# Tuning a minibinder against an Fe-S oxidoreductase

The target is a protein from the Terrabacteria group of bacteria, annotated as an Fe-S oxidoreductase, and the chain used here may be just one domain of it. Its site combines a largely hydrophobic helical surface with an adjoining stretch of loop and strand that is rich in arginine.

Target sequence: MATDGSPSADRPGRYAGGIVRRASRLGWLRVVLLHPVIARPGFWFATACGWAWGAVLGRFRLRRAGRLVVASGLPKWAYGQGGTTIGAVYLTTDNAGPSVLEHEAVHAAQWKKYGLAFIPLYLDAGQDARHNRFEIEAGLAKGGYGR

The binder is a 94-residue minibinder that meets this site with three helices and their connecting loops.

Starting binder sequence: DEDPSGMSPSERLARLFRRLFEKLFGEPPSPEDERSIEELADSLVEILEEEPPAVPAFLFPFGFLIHLADGDDSDETIAELRALFAEIWRRQAQ

Structure prediction before any mutation:
């Protein structure tokens, strides 16, 4: 199917329907969870967990790359040839090229904005990266999408 | 009950990380591991000094990790971590 990562696939979300779509009966819960008093401590908790996890699996090989902390040298069974960002920490075996780090730095900013609520928000945005608004924001071309 | 070390916050944290490294991996750190531990400690102190909300947020996950790794001595090591984070926190108020 040729429904690729075209920006036009995200139009209904940008038309203003995206905000209305988020105004569910759980809207008050989202307002509370996204308040900076809740989101920022959650972001640093996630970041601390990423540091601890990365230190254990990567033998303390953590370095800063701008606003991102990169934990490298993780075993391949953890994230294969890719990686994941938890809070401000990007965890990988060896996939840390500049384009990937630019992509993951956007995810770190999303974590900082949404705190722990980023997890359910990301899942609610869909598992297909081409239609997930957080992946589109991070730049599908930089994330290695091919058709 | 006074910390007699005279060590900087980074040096104190590197000491804790070296202890954790030995407990977690069952071997002393190599010279390369020592450099990584020192760089990590410097980086973490820098972050904690730049971001006040990070101080309490890091205390619990690292305290839990210390408890799992250091078993019999975990209370003493956790108390040392608390004292170190309190010192970093006080520096932010200046």
């Amino acid at each position: 199917m040729a429904t690729d990562g075209s920006p036009s696939a995200d139009r209904p979300g940008r038309y203003a329907g995206g905000i209305v779509r988020r105004a569910s009966r759980l809207g008050w819960l989202r307002v509370v969870l996204l308040h900076p008093v809740i989101a920022r401590p959650g972001f640093w908790f996630a970041t601390a967990c990423g540091w601890a996890w990365g230190a254990v699996l990567g033998r303390f090989r953590l370095r800063r790359a701008g606003r991102l902390v990169v934990a490298s040298g993780l075993p391949k069974w953890a994230y294969g040839q890719g990686g994941t960002t938890i809070g401000a920490v990007y965890l990988t075996t060896d996939n840390a090229g500049p384009s990937v780090l630019e992509h993951e730095a956007v995810h770190a900013a999303q974590w900082k904005k949404y705190g722990l609520a980023f997890i359910p928000l990301y899942l609610d945005a869909g598992q297909d990266a081409r239609h997930n608004r957080f992946e589109i924001e991070a730049g599908l071309a930089k994330g290695g999408y091919g058709r | 009950d006074e910390d007699p070390s005279g060590m900087s916050p980074s040096e104190r944290l590197a000491r804790l990380f070296r202890r954790l490294f030995e407990k977690l991996f069952g071997e002393p750190p190599s010279p390369e591991d020592e450099r990584s531990i020192e760089e990590l400690a410097d980086s973490l102190v820098e972050i904690l000094e730049e971001e006040p909300p990070a101080v309490p947020a890091f205390l619990f996950p690292f305290g839990f990790l210390i408890h799992l790794a250091d078993g019999d001595d975990s209370d003493e090591t956790i108390a040392e971590l608390r004292a170190l984070f309190a010192e970093i926190w006080r520096r932010q108020a200046q």

Every structure and outcome here comes from computation, and no affinity has been measured. Each trial makes one or two replacements in the best design so far and is compared with that design.

## Trial 1: E51->R

Is the E51->R variant predicted to bind the target less well than the starting design?

Yes, far less well. Binder E51 sits in the loop between the second and third helices and rests against target W44. With arginine there, the complex cannot be placed reliably. Target R40 and K112 lie nearby, so a plausible cause is that the replacement brings a positive charge into an already positive neighborhood. E51 stays.

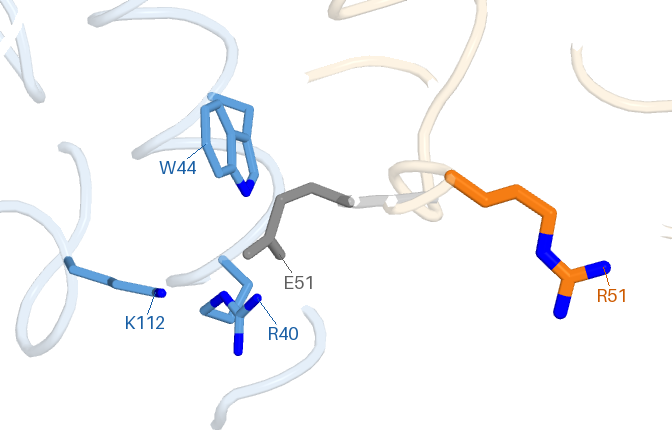
E51->R laid onto the earlier design's pose near target R40, W44 and K112, with the old side chain gray, the new one orange and target residues blue. Throughout, dashed lines are the polar contacts of just the one model drawn; the description keeps to bonds found in a majority of the models.

## Trial 2: E46->L + P61->K

Which word suits the predicted binding of E46->L + P61->K, stronger or weaker?

Weaker, by a wide margin. Binder E46, in the second helix, forms a salt bridge with target R64, while binder P61, in the third, nestles against target F45, A48 and C49. The variant yields no trustworthy bound structure. Leucine cannot make the salt bridge, and lysine brings a charge to a nonpolar patch. Either could be responsible, and both are dropped.

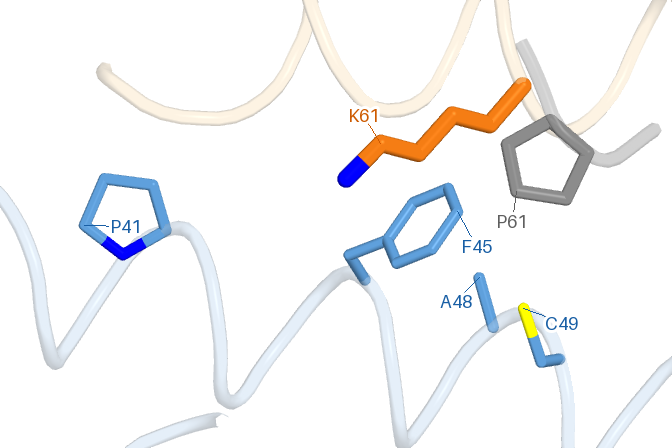
P61->K laid onto the earlier design's pose, beside target P41, F45, A48 and C49.

## Trial 3: F62->L

Does the F62->L variant gain or lose predicted affinity for the target?

It gains. In the binder's third helix, F62 touches target W51 and A52, whereas leucine touches only W51. New contacts appear elsewhere: binder F17 reaches target W51, binder L20 reaches target F60, and binder P53 reaches target W44. Others lapse, including binder I47 against target W51. The smaller side chain may let the helices settle differently around that tryptophan, though this mixed exchange does not establish a cause. L62 is carried forward.

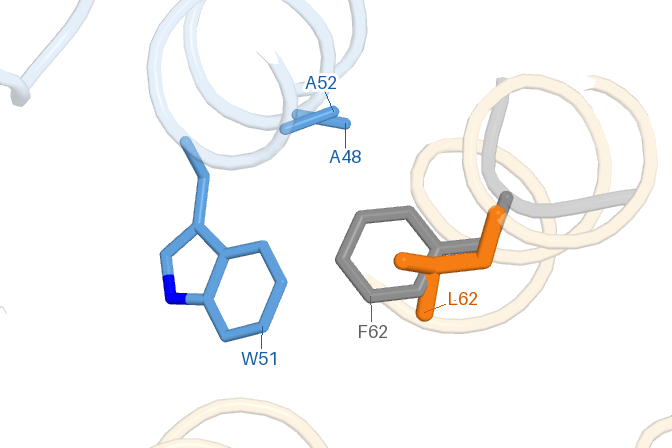
F62->L beside target A48, W51 and A52.

## Trial 4: F58->M

Does F58->M leave the target bound more firmly in the model than the best design so far does?

No, much less firmly. Binder F58, in the third helix, lies across target T47, A48 and W51, and with methionine no dependable pose emerges. Methionine is hydrophobic too, but it is slender and flexible. This patch probably needs the broad, rigid face of the phenyl ring, and F58 is retained.

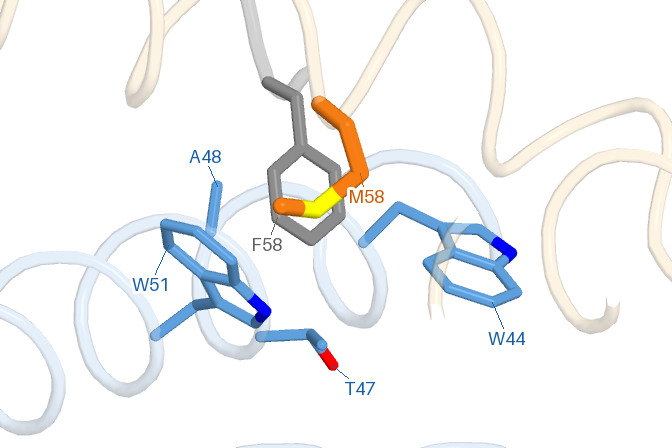
F58->M with target W44, T47, A48 and W51.

## Trial 5: E51->D

Should we expect E51->D to leave binding intact, or change it?

Change it for the better, according to the prediction. Glutamate at this binder loop position simply leans on target W44. Aspartate keeps that contact, adds a hydrogen bond to W44, and lies against target R40 in a salt bridge. Binder E50 also reaches W44, as binder P53 leaves it.

The shorter side chain seems to position the negative charge more usefully. A preference for an acid here would also account for the poor showing of arginine. D51 joins the design.

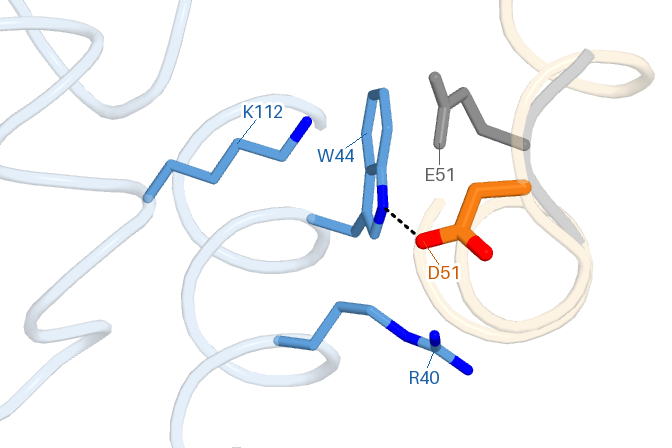
E51->D among target R40, W44 and K112.

## Trial 6: S43->P + F58->Y

Is S43->P + F58->Y a predicted gain or a loss for binding?

Seemingly a large loss. Proline at binder position 43 touches target R64, as serine does. Tyrosine at 58 keeps the phenylalanine's contacts with target T47, A48 and W51 and adds W44. Elsewhere, binder L24 leaves target F60, binder E50 leaves target W44, and binder D51 no longer rests against target R40.

Proline lacks the backbone NH that a helix uses for hydrogen bonding, so it may distort the second helix. Tyrosine's hydroxyl may also be awkward to bury. The trial cannot separate these effects, and neither replacement is kept.

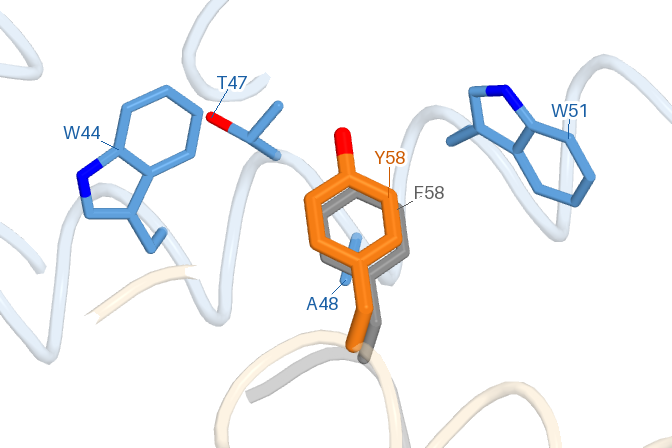
F58->Y against target W44, T47, A48 and W51.

## Trial 7: L59->A

Is the L59->A variant expected to bind less well than the best design so far?

No, about as well. Binder position 59 is in the third helix, right beside F58, yet neither leucine nor alanine makes a lasting contact with the target. That probably explains why trimming it matters so little. With nothing gained, L59 remains.

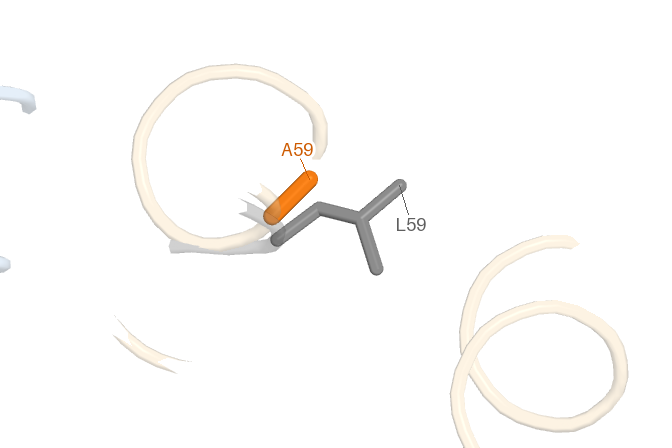
L59->A, with no target residue close enough to be drawn.

## Trial 8: I47->L

Is the modelled binding of the I47->L variant stronger or weaker?

Much weaker. Both side chains touch target W44 from the binder's second helix. With leucine, binder L65 picks up target A52, but binder E50 loses target W44 and binder D51 stops leaning on target R40.

Isoleucine branches closer to the backbone than leucine does, and that shape may help seat the end of the helix and the following loop. The contacts alone hardly explain so large a drop. I47 stays.

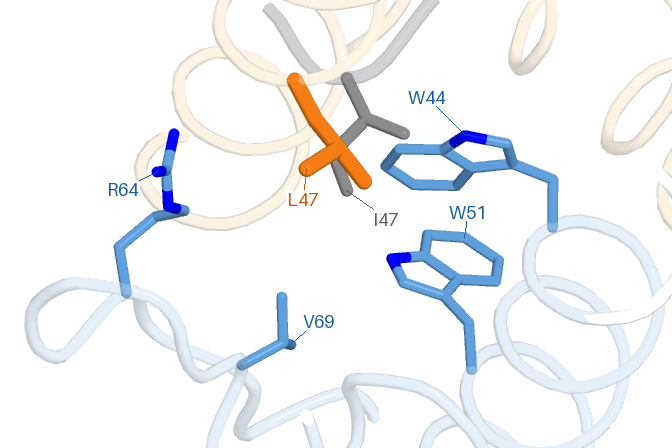
I47->L near target W44, W51, R64 and V69.

## Trial 9: E50->L

Does E50->L gain or lose affinity in the prediction?

It loses a great deal. Binder E50, at the end of the second helix, lies against target W44, while leucine finds no stable partner on the target. Neighboring D51 also stops resting against target R40. In the starting design E50 pairs with target R64, so its negative charge may suit this arginine-bordered edge in a way that a hydrocarbon cannot. The glutamate is kept.

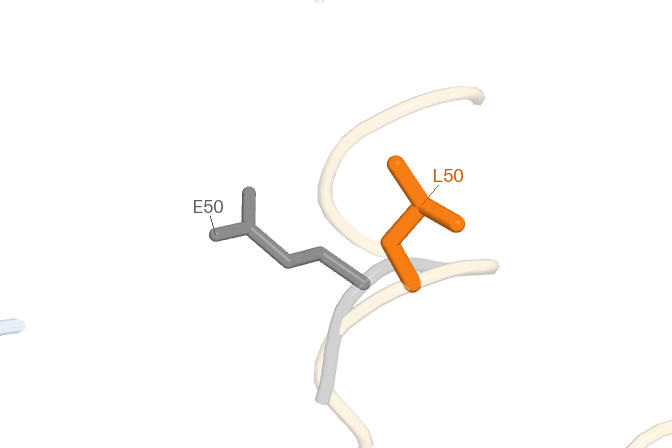
E50->L with the old binder laid onto the new pose and no target residue near enough to draw.

## Trial 10: P61->V

Is the target predicted to be held more firmly after P61->V?

Yes, more firmly. In the best design so far, binder P61 touches only target A48. Valine covers target F45, A48 and C49. Binder F58 also regains target W44, and binder F60 meets target F45. A compact hydrophobic side chain appears to suit this patch, and removing proline may steady the third helix.

The improvement comes even though binder E50 leaves W44 and binder D51 gives up both its W44 hydrogen bond and its packing against R40. Similar losses in the earlier trials are therefore unlikely to explain those results alone. V61 is carried forward.

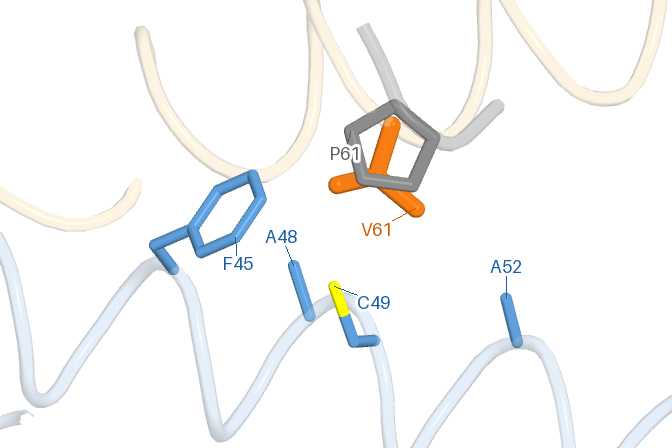
P61->V against target F45, A48, C49 and A52.

## Trial 11: E27->Q

Should E27->Q be expected to change binding, or leave it intact?

Leave it essentially intact, by the computation. Binder E27, in the loop after the first helix, forms a salt bridge with target R59, which neutral glutamine only grazes. The bridge seems dispensable, perhaps because binder D33 can pair with the same arginine. The design keeps E27.

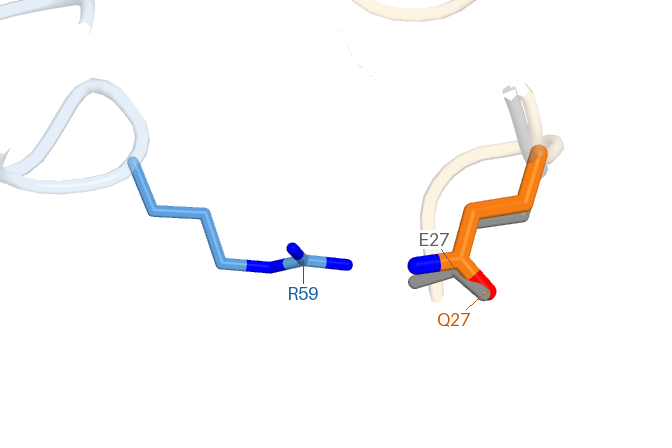
E27->Q next to target R59.

## Trial 12: E39->Q

Does E39->Q come out as a gain or a loss for predicted binding?

Seemingly neither; it is a wash. At this position in the binder's second helix, neither glutamate nor glutamine holds a consistent contact with the target. Their shapes are similar, and the charge apparently has little to do in this pose. E39 is left in place.

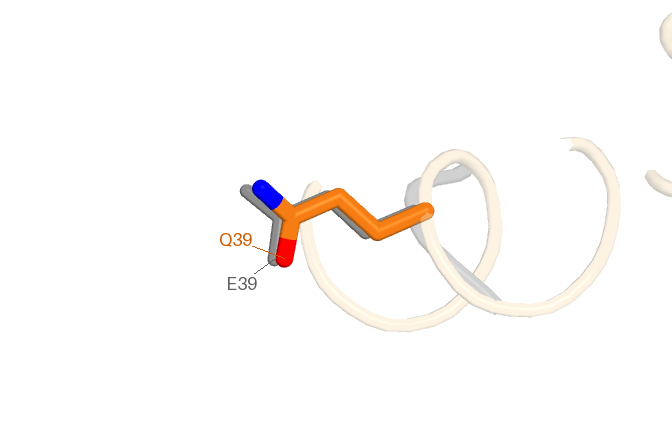
E39->Q, with no target residue within drawing range.

## Trial 13: F58->M

Now that the binder carries D51 and V61, is the F58->M variant predicted to bind less well than the best design so far?

Yes, less well. Binder F58 here spans target W44, T47, A48 and W51. Methionine reaches only A48 and W51, and binder S36 also loses touch with target F60. The penalty is milder than in trial 4, but both results suggest that a flexible chain cannot cover this surface as the ring does. F58 stays.

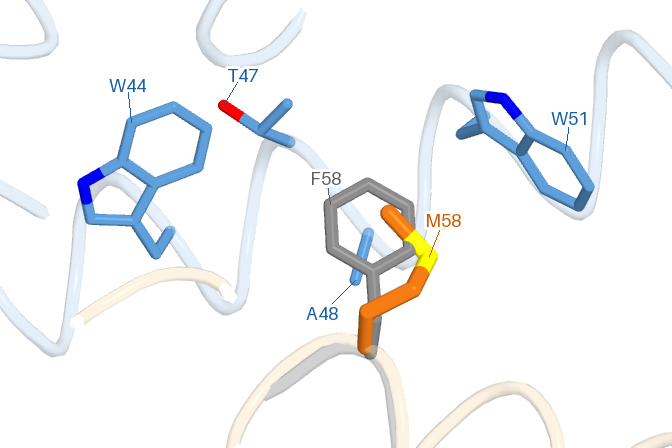
F58->M beside target W44, T47, A48 and W51.

## Trial 14: S36->W + L40->T

Would the predicted binding of S36->W + L40->T be called stronger or weaker?

Stronger. Both positions lie in the binder's second helix. S36 touches target F60, whereas tryptophan lies against target R61 and R63, where its flat ring may favor the arginine side chains. Threonine at 40 preserves leucine's contacts with target W51, F60 and L62, and adds hydrogen bonds to the backbone of target F60 and L62.

Binder E39 now meets target R63, while binder F21 leaves target F60 and binder F58 leaves target W44. Either replacement, or both, could supply the gain, and they are carried forward together.

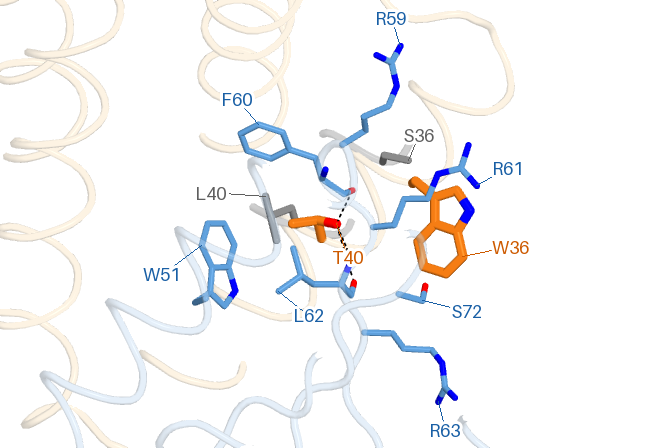
S36->W + L40->T among target W51, R59, F60, R61, L62, R63 and S72.

## Trial 15: F60->E

Does the F60->E variant gain or lose computed affinity?

Neither; predicted affinity is about the same. Binder F60, in the third helix, touches target F45, and glutamate makes no persistent contact in its place. Since even this sharp change in chemistry is tolerated, the position is probably peripheral. The binder keeps F60.

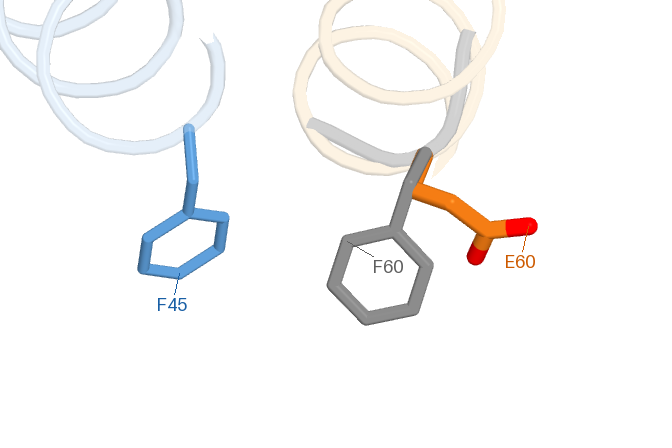
F60->E near target F45.

## The resulting design

The best design overall comes from trial 14 and carries S36->W + L40->T + E51->D + P61->V + F62->L. It is predicted to bind far better than the starting design, and its interface is modelled with confidence.

Final binder sequence: DEDPSGMSPSERLARLFRRLFEKLFGEPPSPEDERWIEETADSLVEILEEDPPAVPAFLFVLGFLIHLADGDDSDETIAELRALFAEIWRRQAQ

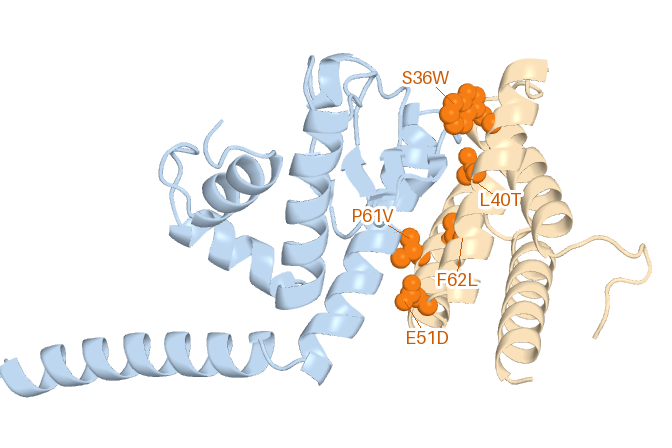
The whole final complex, with the target pale blue, the binder pale orange and the side chains that differ from the start as orange spheres.

## What this target wants from a binder

Along the target's helical surface, the predictions favor hydrophobic side chains of particular shapes. These are phenylalanine at binder position 58 over target T47, A48 and W51, valine at 61 against F45, A48 and C49, leucine at 62 beside W51, and isoleucine at 47 against W44. The binder's first helix adds untested hydrophobic contacts around target R59 and F60.

At the target's loop and strand, they favor binder W36 and T40 as a pair, offering a ring to R61 and R63 and a hydroxyl to the backbone. They also favor acids at binder positions 50 and 51. In the final model E50 joins E46 in pairing with target R64, and D51 rests on W44, though its earlier bridge to R40 is no longer seen. Binder positions 27, 39, 59 and 60 tolerate the replacements tried.

The predictions argue against arginine at binder position 51, leucine at 47 or 50, and methionine at 58. They also disfavor E46->L + P61->K and S43->P + F58->Y, although these replacements are judged only as pairs.